Substitutions in a nanobody against a TIGR03067 domain protein

A glutamate stood out on a helix of the target, its charged side chain met by aromatic and aliphatic residues of the starting nanobody. The target was a TIGR03067 domain-containing protein from Verrucomicrobiota, or possibly one domain of it, and the site extended from that helix across strands and loops. Nothing was measured in a laboratory: every structure and every effect described here was computed.

Target sequence: MSASPNGTGPIDGIWELVRAELDGEVAPELLALKTEMELSAGAYVVRFDGVVESRGTFTQDGGPEENTLILRGTEGPNAGQVIPCIYQYVGDRLRVCYGLDGVAPTGFVTPAGADQYLASYRRMTLQE

Starting nanobody: EVQLVESGGGLVEAGGSLRLSCVASGLSSNVLVMAWFRQVPGQEREFVSHIRNRDGRTYYADSVKGRFTISRDNAKNAMYLQMNELKPDDTAVYYCAAFVYDPGGITRLVPKVFWGQGTQVTVSS

Here is the predicted structure of the unmutated complex.
Amino acid sequence: MSASPNGTGPIDGIWELVRAELDGEVAPELLALKTEMELSAGAYVVRFDGVVESRGTFTQDGGPEENTLILRGTEGPNAGQVIPCIYQYVGDRLRVCYGLDGVAPTGFVTPAGADQYLASYRRMTLQE
Amino acid sequence: EVQLVESGGGLVEAGGSLRLSCVASGLSSNVLVMAWFRQVPGQEREFVSHIRNRDGRTYYADSVKGRFTISRDNAKNAMYLQMNELKPDDTAVYYCAAFVYDPGGITRLVPKVFWGQGTQVTVSS
């Protein structure tokens, strides 16, 4: 268990989308966007094919050990939106289930008719 | 109310060329990407190419790189796929797709994907 300090947490990094699920089904067409999510010091950036499409902040309101995230969009298509999420981080893999209707998911599933999005990411290795 | 209409498919001999068109309606300022996919019956839909709406940056699947060129005419709200050096393996139904953020909906983190009805391309040997 990590007690990471404020501004840097174990999920900080650049994450490449490798699987997307909506309505109980895999949506492989979304991988054509080459989505990257960068998490850094309470800020998030989403890029498609290397170009920033949206930005915002994130918080872990119950602390990092409760596996919850709240995204608050500041720029791009999700500006002004509050998206509650749950996440699971193991090694270089991150899963995030997004409550797109503003209701936090209770599991890593996307039942048909629920406005939930399950994204699976792999940590990208950056050359310094 | 989003509509995508493909045209330009047909029968062509190997080595030949075709130009596909996709005319979009109901796509206002929220289009992220316009794309081409293709599908052979019994197989999953395969990515071919996309063009980003904001700056026109393009990307191609390895199987078509160098032979296919995607372009867009913003004044006509149209997208094109120039297909040269066609091979029998390019035979498929080609679909236009639009990746759109839903401006009136709650799904703003993940774009919705709208599909056309498809146009058949058949390449004979």

Residues were numbered sequentially along each chain, without an antibody numbering scheme.

1. The first design carried R108F in the binder's CDR3 loop, where the arginine had rested against target P77. Given this substitution, the model expected diminished binding. The phenylalanine lay against target F48 instead, while binder L32 lost target L33 and binder R57 lost its hydrogen bond and salt bridge to target D49. An aromatic pairing apparently did not repay the disturbance, and the starting nanobody remained the best design so far.

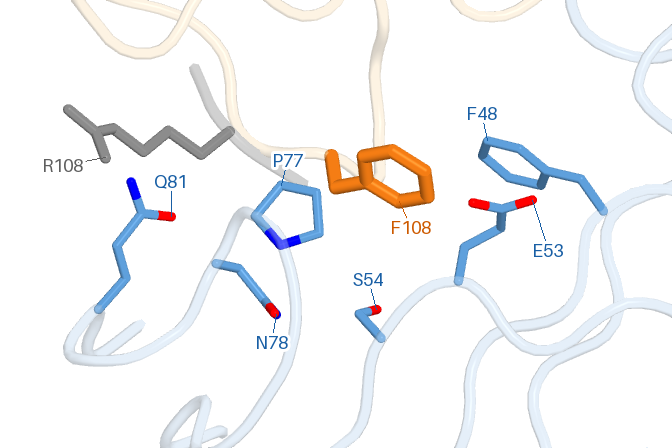
R108F near target F48, P77 and N78, with the old side chain in gray, the new one in orange and target residues in blue. Only one of the repeated predictions is pictured each time, with dashes for its possible hydrogen bonds; a bond that most other predictions lack is treated as absent in the text.

2. Y101K replaced a CDR3 tyrosine that lay against target F48 and P77. With lysine there, the prediction was that the binder might well hold the target less avidly. K101 only grazed target E53. CDR2 gained contacts with target D49 and V51, but the L32 and R57 contacts lost in design 1 disappeared again. A flexible, charged chain probably covered this nonpolar patch less well than a ring.

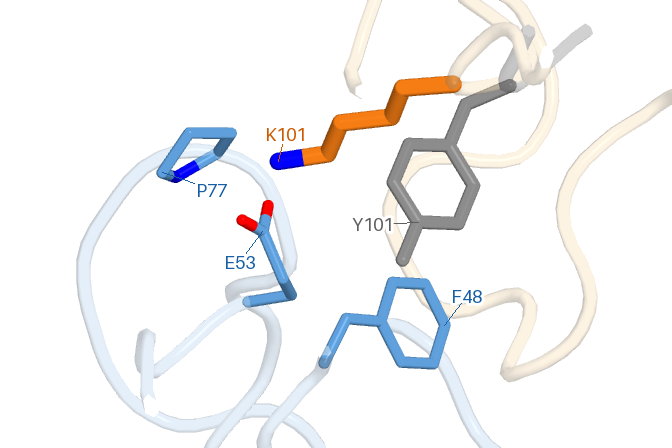
Y101K beside target F48, E53 and P77.

3. V113T altered a CDR3 valine that touched E29, the target's helix glutamate. For the binder carrying it, the predicted association was disfavored relative to the best design so far. Threonine merely brushed target E29 and L30, and the same L32 and R57 contacts vanished. Although similar in shape to valine, it trades a methyl for a hydroxyl, which may have loosened the fit against the helix.

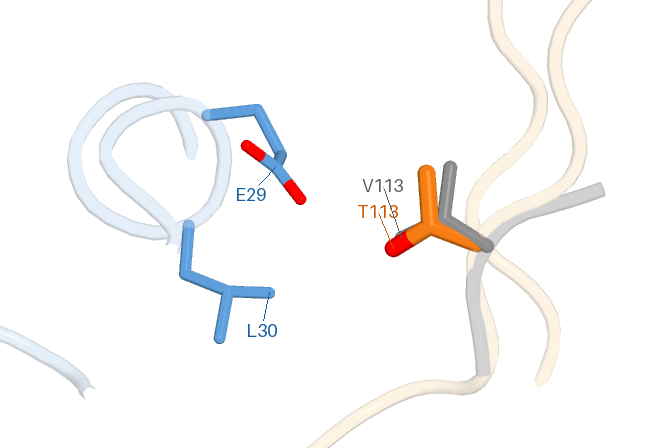
V113T beside target E29 and L30.

4. R52L changed a CDR2 arginine that hydrogen-bonded to the backbone of target F48 and leaned on V51. The model expected weaker binding from this substitution. Leucine, whose side chain cannot donate a hydrogen bond, scarcely reached V51, and the binder again lost the L32 contact with L33 and the R57 salt bridge. Arginine's length and polar tip both seemed useful here.

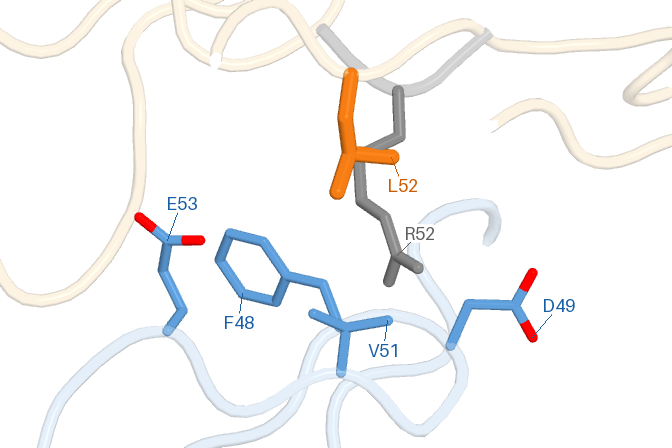
R52L among target F48, D49, V51 and E53.

5. L109V shortened a CDR3 leucine that sat against the target's strand residues I83 and Y98. With valine, the modelled binder might well engage the target more avidly. V109 kept both partners and added target L100 and Y117, suggesting that a compact side chain settled better into this hydrophobic patch. The gain came even though binder H50 lost its hydrogen bond to target A32, R57 its salt bridge, and Y101 its contact with target F48. L109V was carried forward.

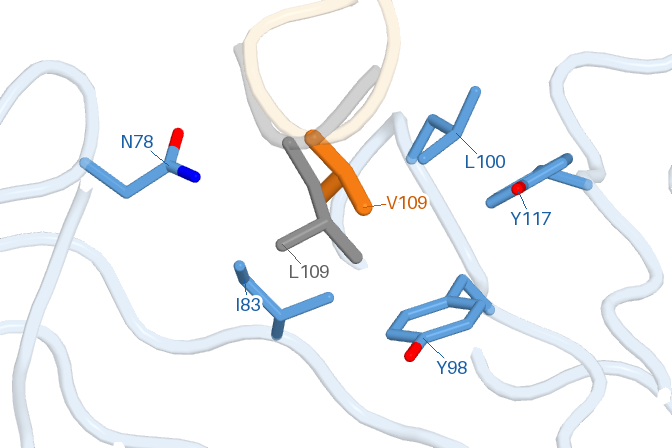
L109V among target I83, Y98, L100 and Y117.

6. T107V, added to that design, replaced a CDR3 threonine touching target L100. The computed association was favored over the best design so far. Valine contacted target I83 as well as L100, and its backbone hydrogen-bonded to the backbone of L100. Removing a hydroxyl from nonpolar surroundings plausibly let the loop lie closer. In CDR2, H50 gained a contact with target L33 and a hydrogen bond to D49, while R52 formed a salt bridge with target E53. T107V was kept alongside L109V.

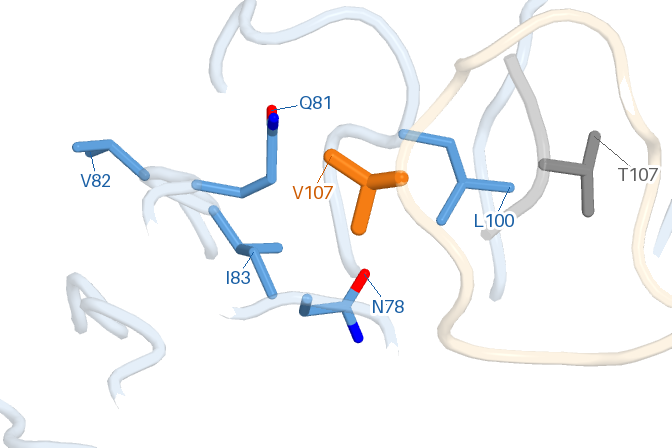
T107V near target I83 and L100, with the old binder laid onto the new pose.

7. Y101H returned to the CDR3 tyrosine, which by now hydrogen-bonded to target E53 and rested on P77. Given histidine, the model expected sharply diminished binding. H101 kept the hydrogen bond but lost P77. Binder H50 also parted from target L33, R52 from E53, and V107 from the side of L100. Taken with the lysine result, this suggested that reaching E53 was insufficient without tyrosine's larger ring.

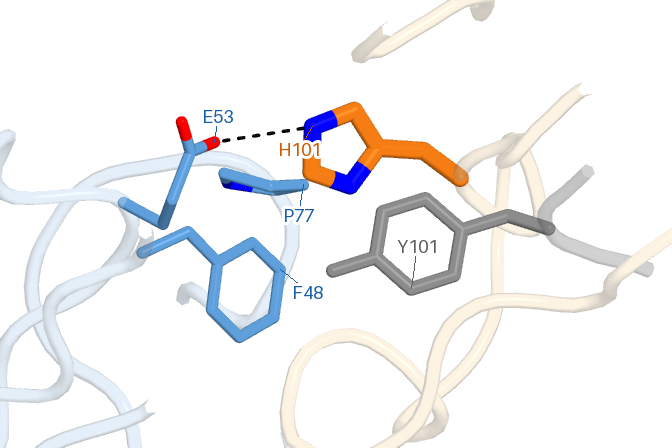
Y101H beside target F48, E53 and P77.

8. H50F replaced the CDR2 histidine that touched target L33 and hydrogen-bonded to D49. With phenylalanine, the binder was predicted to hold the target less avidly. The new ring kept L33 but had no polar atom to offer D49, and binder P111 lost its own contact with L33. Binder R54 and R57 gained contacts with target V52 and V51, respectively, which apparently did not compensate.

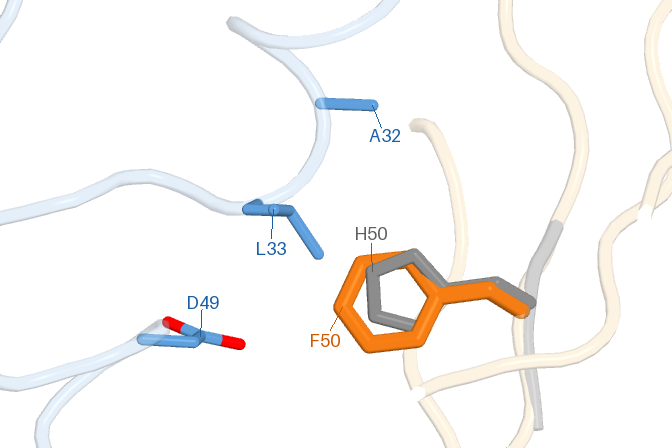
H50F near target A32, L33 and D49.

9. R54S removed a CDR2 arginine that formed a salt bridge with target E53. The predicted association was about on par with the best design so far, which was retained. Serine made no lasting contact with the target. The bridge therefore seemed to contribute little, perhaps because binder R52 and Y101 already engaged E53.

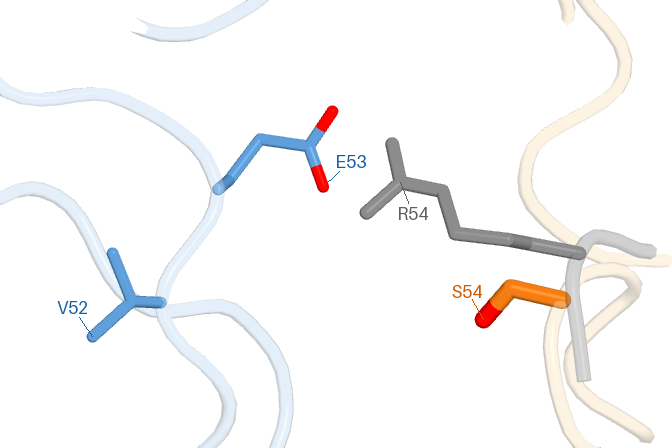
R54S near target V52 and E53.

10. V109A trimmed the CDR3 valine seated among target I83, Y98, L100 and Y117. Given alanine, the model expected binding to decline. A109 lost all those partners and came only faintly into contact with target F48, P77 and N78. A lone methyl group was probably too small to fill the patch.

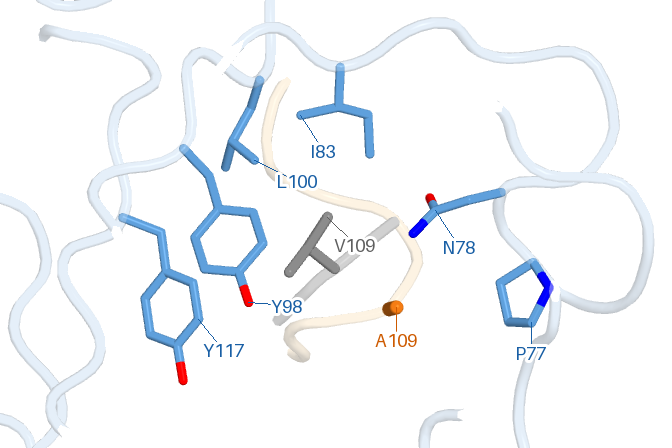
V109A with target P77, N78, I83, Y98, L100 and Y117.

11. P111L replaced a CDR3 proline lying against the target's helix residues L30 and L33. With leucine, the modelled binder might well grip the target far less avidly. L111 contacted target F48 instead of the helix, and neighboring binder V110 lost L30 too. Proline restricts the backbone, so it may have held this stretch in a shape that matched the helix.

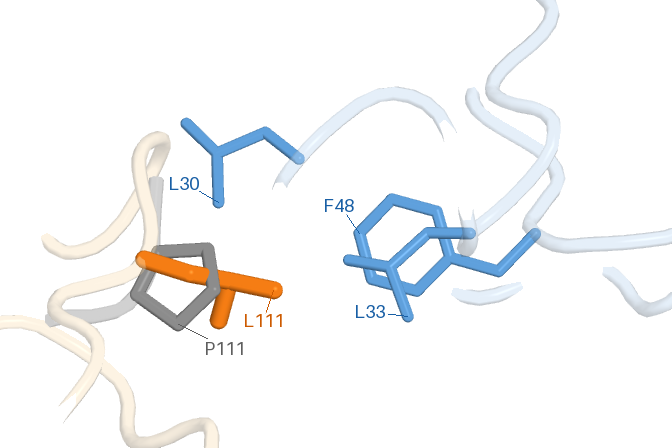
P111L near target L30, L33 and F48.

12. V109I lengthened the valine that touched target I83, Y98, L100 and Y117. For this binder, the computed association was disfavored against the best design so far. Isoleucine kept I83, Y98 and Y117 but lost L100, while binder R54 gained a hydrogen bond to the backbone of target V52. Since leucine and alanine had also fared worse than valine, the patch appeared to select narrowly for size.

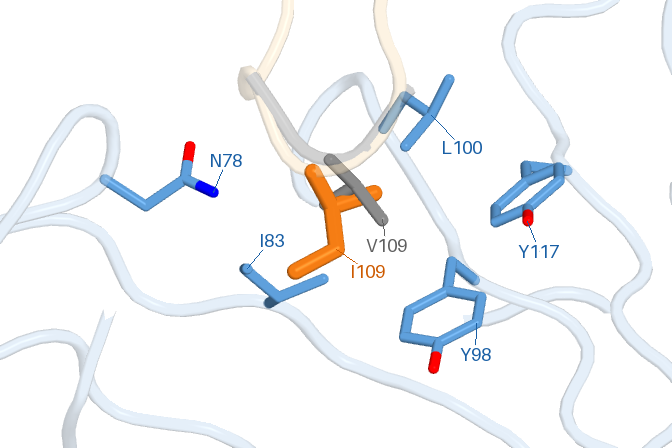
V109I among target I83, Y98, L100 and Y117.

13. R54K kept the positive charge of the CDR2 arginine paired with target E53. Given lysine, the model expected essentially unaltered binding, and the substitution was not adopted. K54 found no stable partner, and binder R52 also lost its salt bridge to E53. As with serine, charge pairing at this glutamate seemed to matter little.

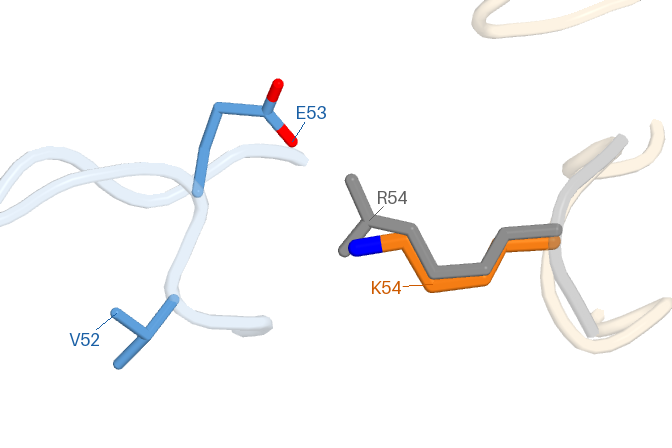
R54K near target V52 and E53.

14. G105L put a side chain on a CDR3 glycine that had made no persistent contact with the target. With leucine, the binder was predicted to hold the target more avidly. L105 lay against target L100 and D115, probably covering surface that had been left unused. Binder V110 took over from V109 in contacting L100, and R57 gained target V51. G105L joined L109V and T107V.

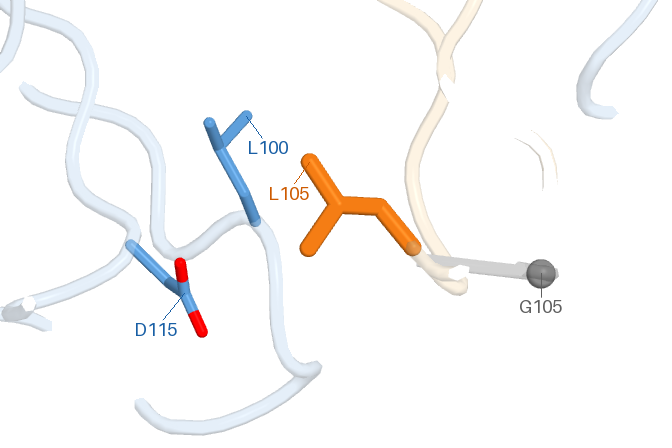
G105L beside target L100 and D115, with the old binder laid onto the new pose.

15. I106T changed a CDR3 isoleucine resting against target D101. The predicted association was roughly level with the best design so far, and isoleucine stayed. Threonine only skimmed target N78 and Q81, and binder V107 lost its backbone hydrogen bond to L100. The contacts did not explain why these losses cost so little.

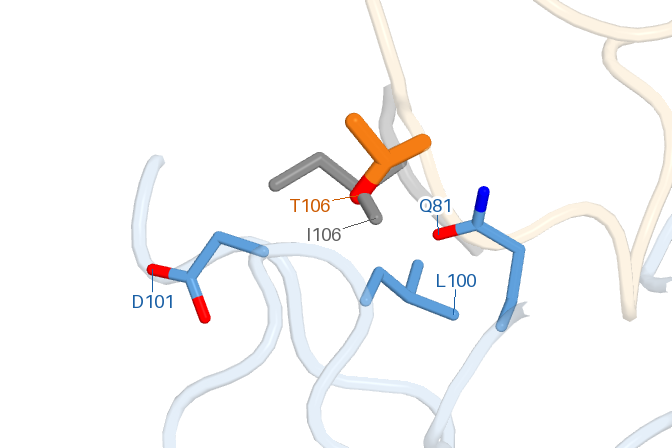
I106T near target Q81, L100 and D101.

The best design overall was design 14, combining G105L, T107V and L109V. Its interface was modelled with confidence, and its predicted binding was far better than that of the starting nanobody.

Final nanobody: EVQLVESGGGLVEAGGSLRLSCVASGLSSNVLVMAWFRQVPGQEREFVSHIRNRDGRTYYADSVKGRFTISRDNAKNAMYLQMNELKPDDTAVYYCAAFVYDPGLIVRVVPKVFWGQGTQVTVSS

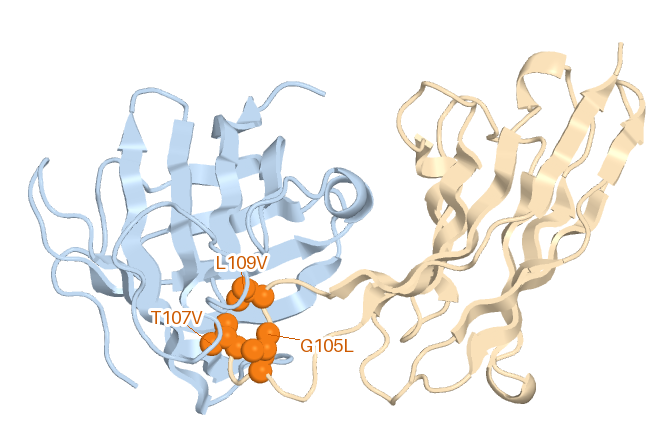
The final complex, with the target in pale blue, the binder in pale orange and the side chains that differ from the start as orange spheres.

The predictions favored a binder whose CDR3 fitted closely over the hydrophobic patch of target I83, Y98, L100 and Y117. That meant leucine at binder position 105, valine rather than threonine at 107, and valine at 109, where both larger and smaller side chains fared worse. Against the target's helix, they favored proline at 111 and nonpolar valine at 113. Near target P77, they favored tyrosine at 101 and arginine over phenylalanine at 108.

In CDR2, the preference was for side chains able to combine packing with polar bonds: histidine at 50, facing target L33 and D49, and arginine at 52, facing V51 and E53. Binder positions 54 and 106 tolerated the substitutions tried. The changes to avoid, by these predictions, were purely hydrophobic replacements at 50 and 52 and, above all, histidine for Y101 or leucine for P111.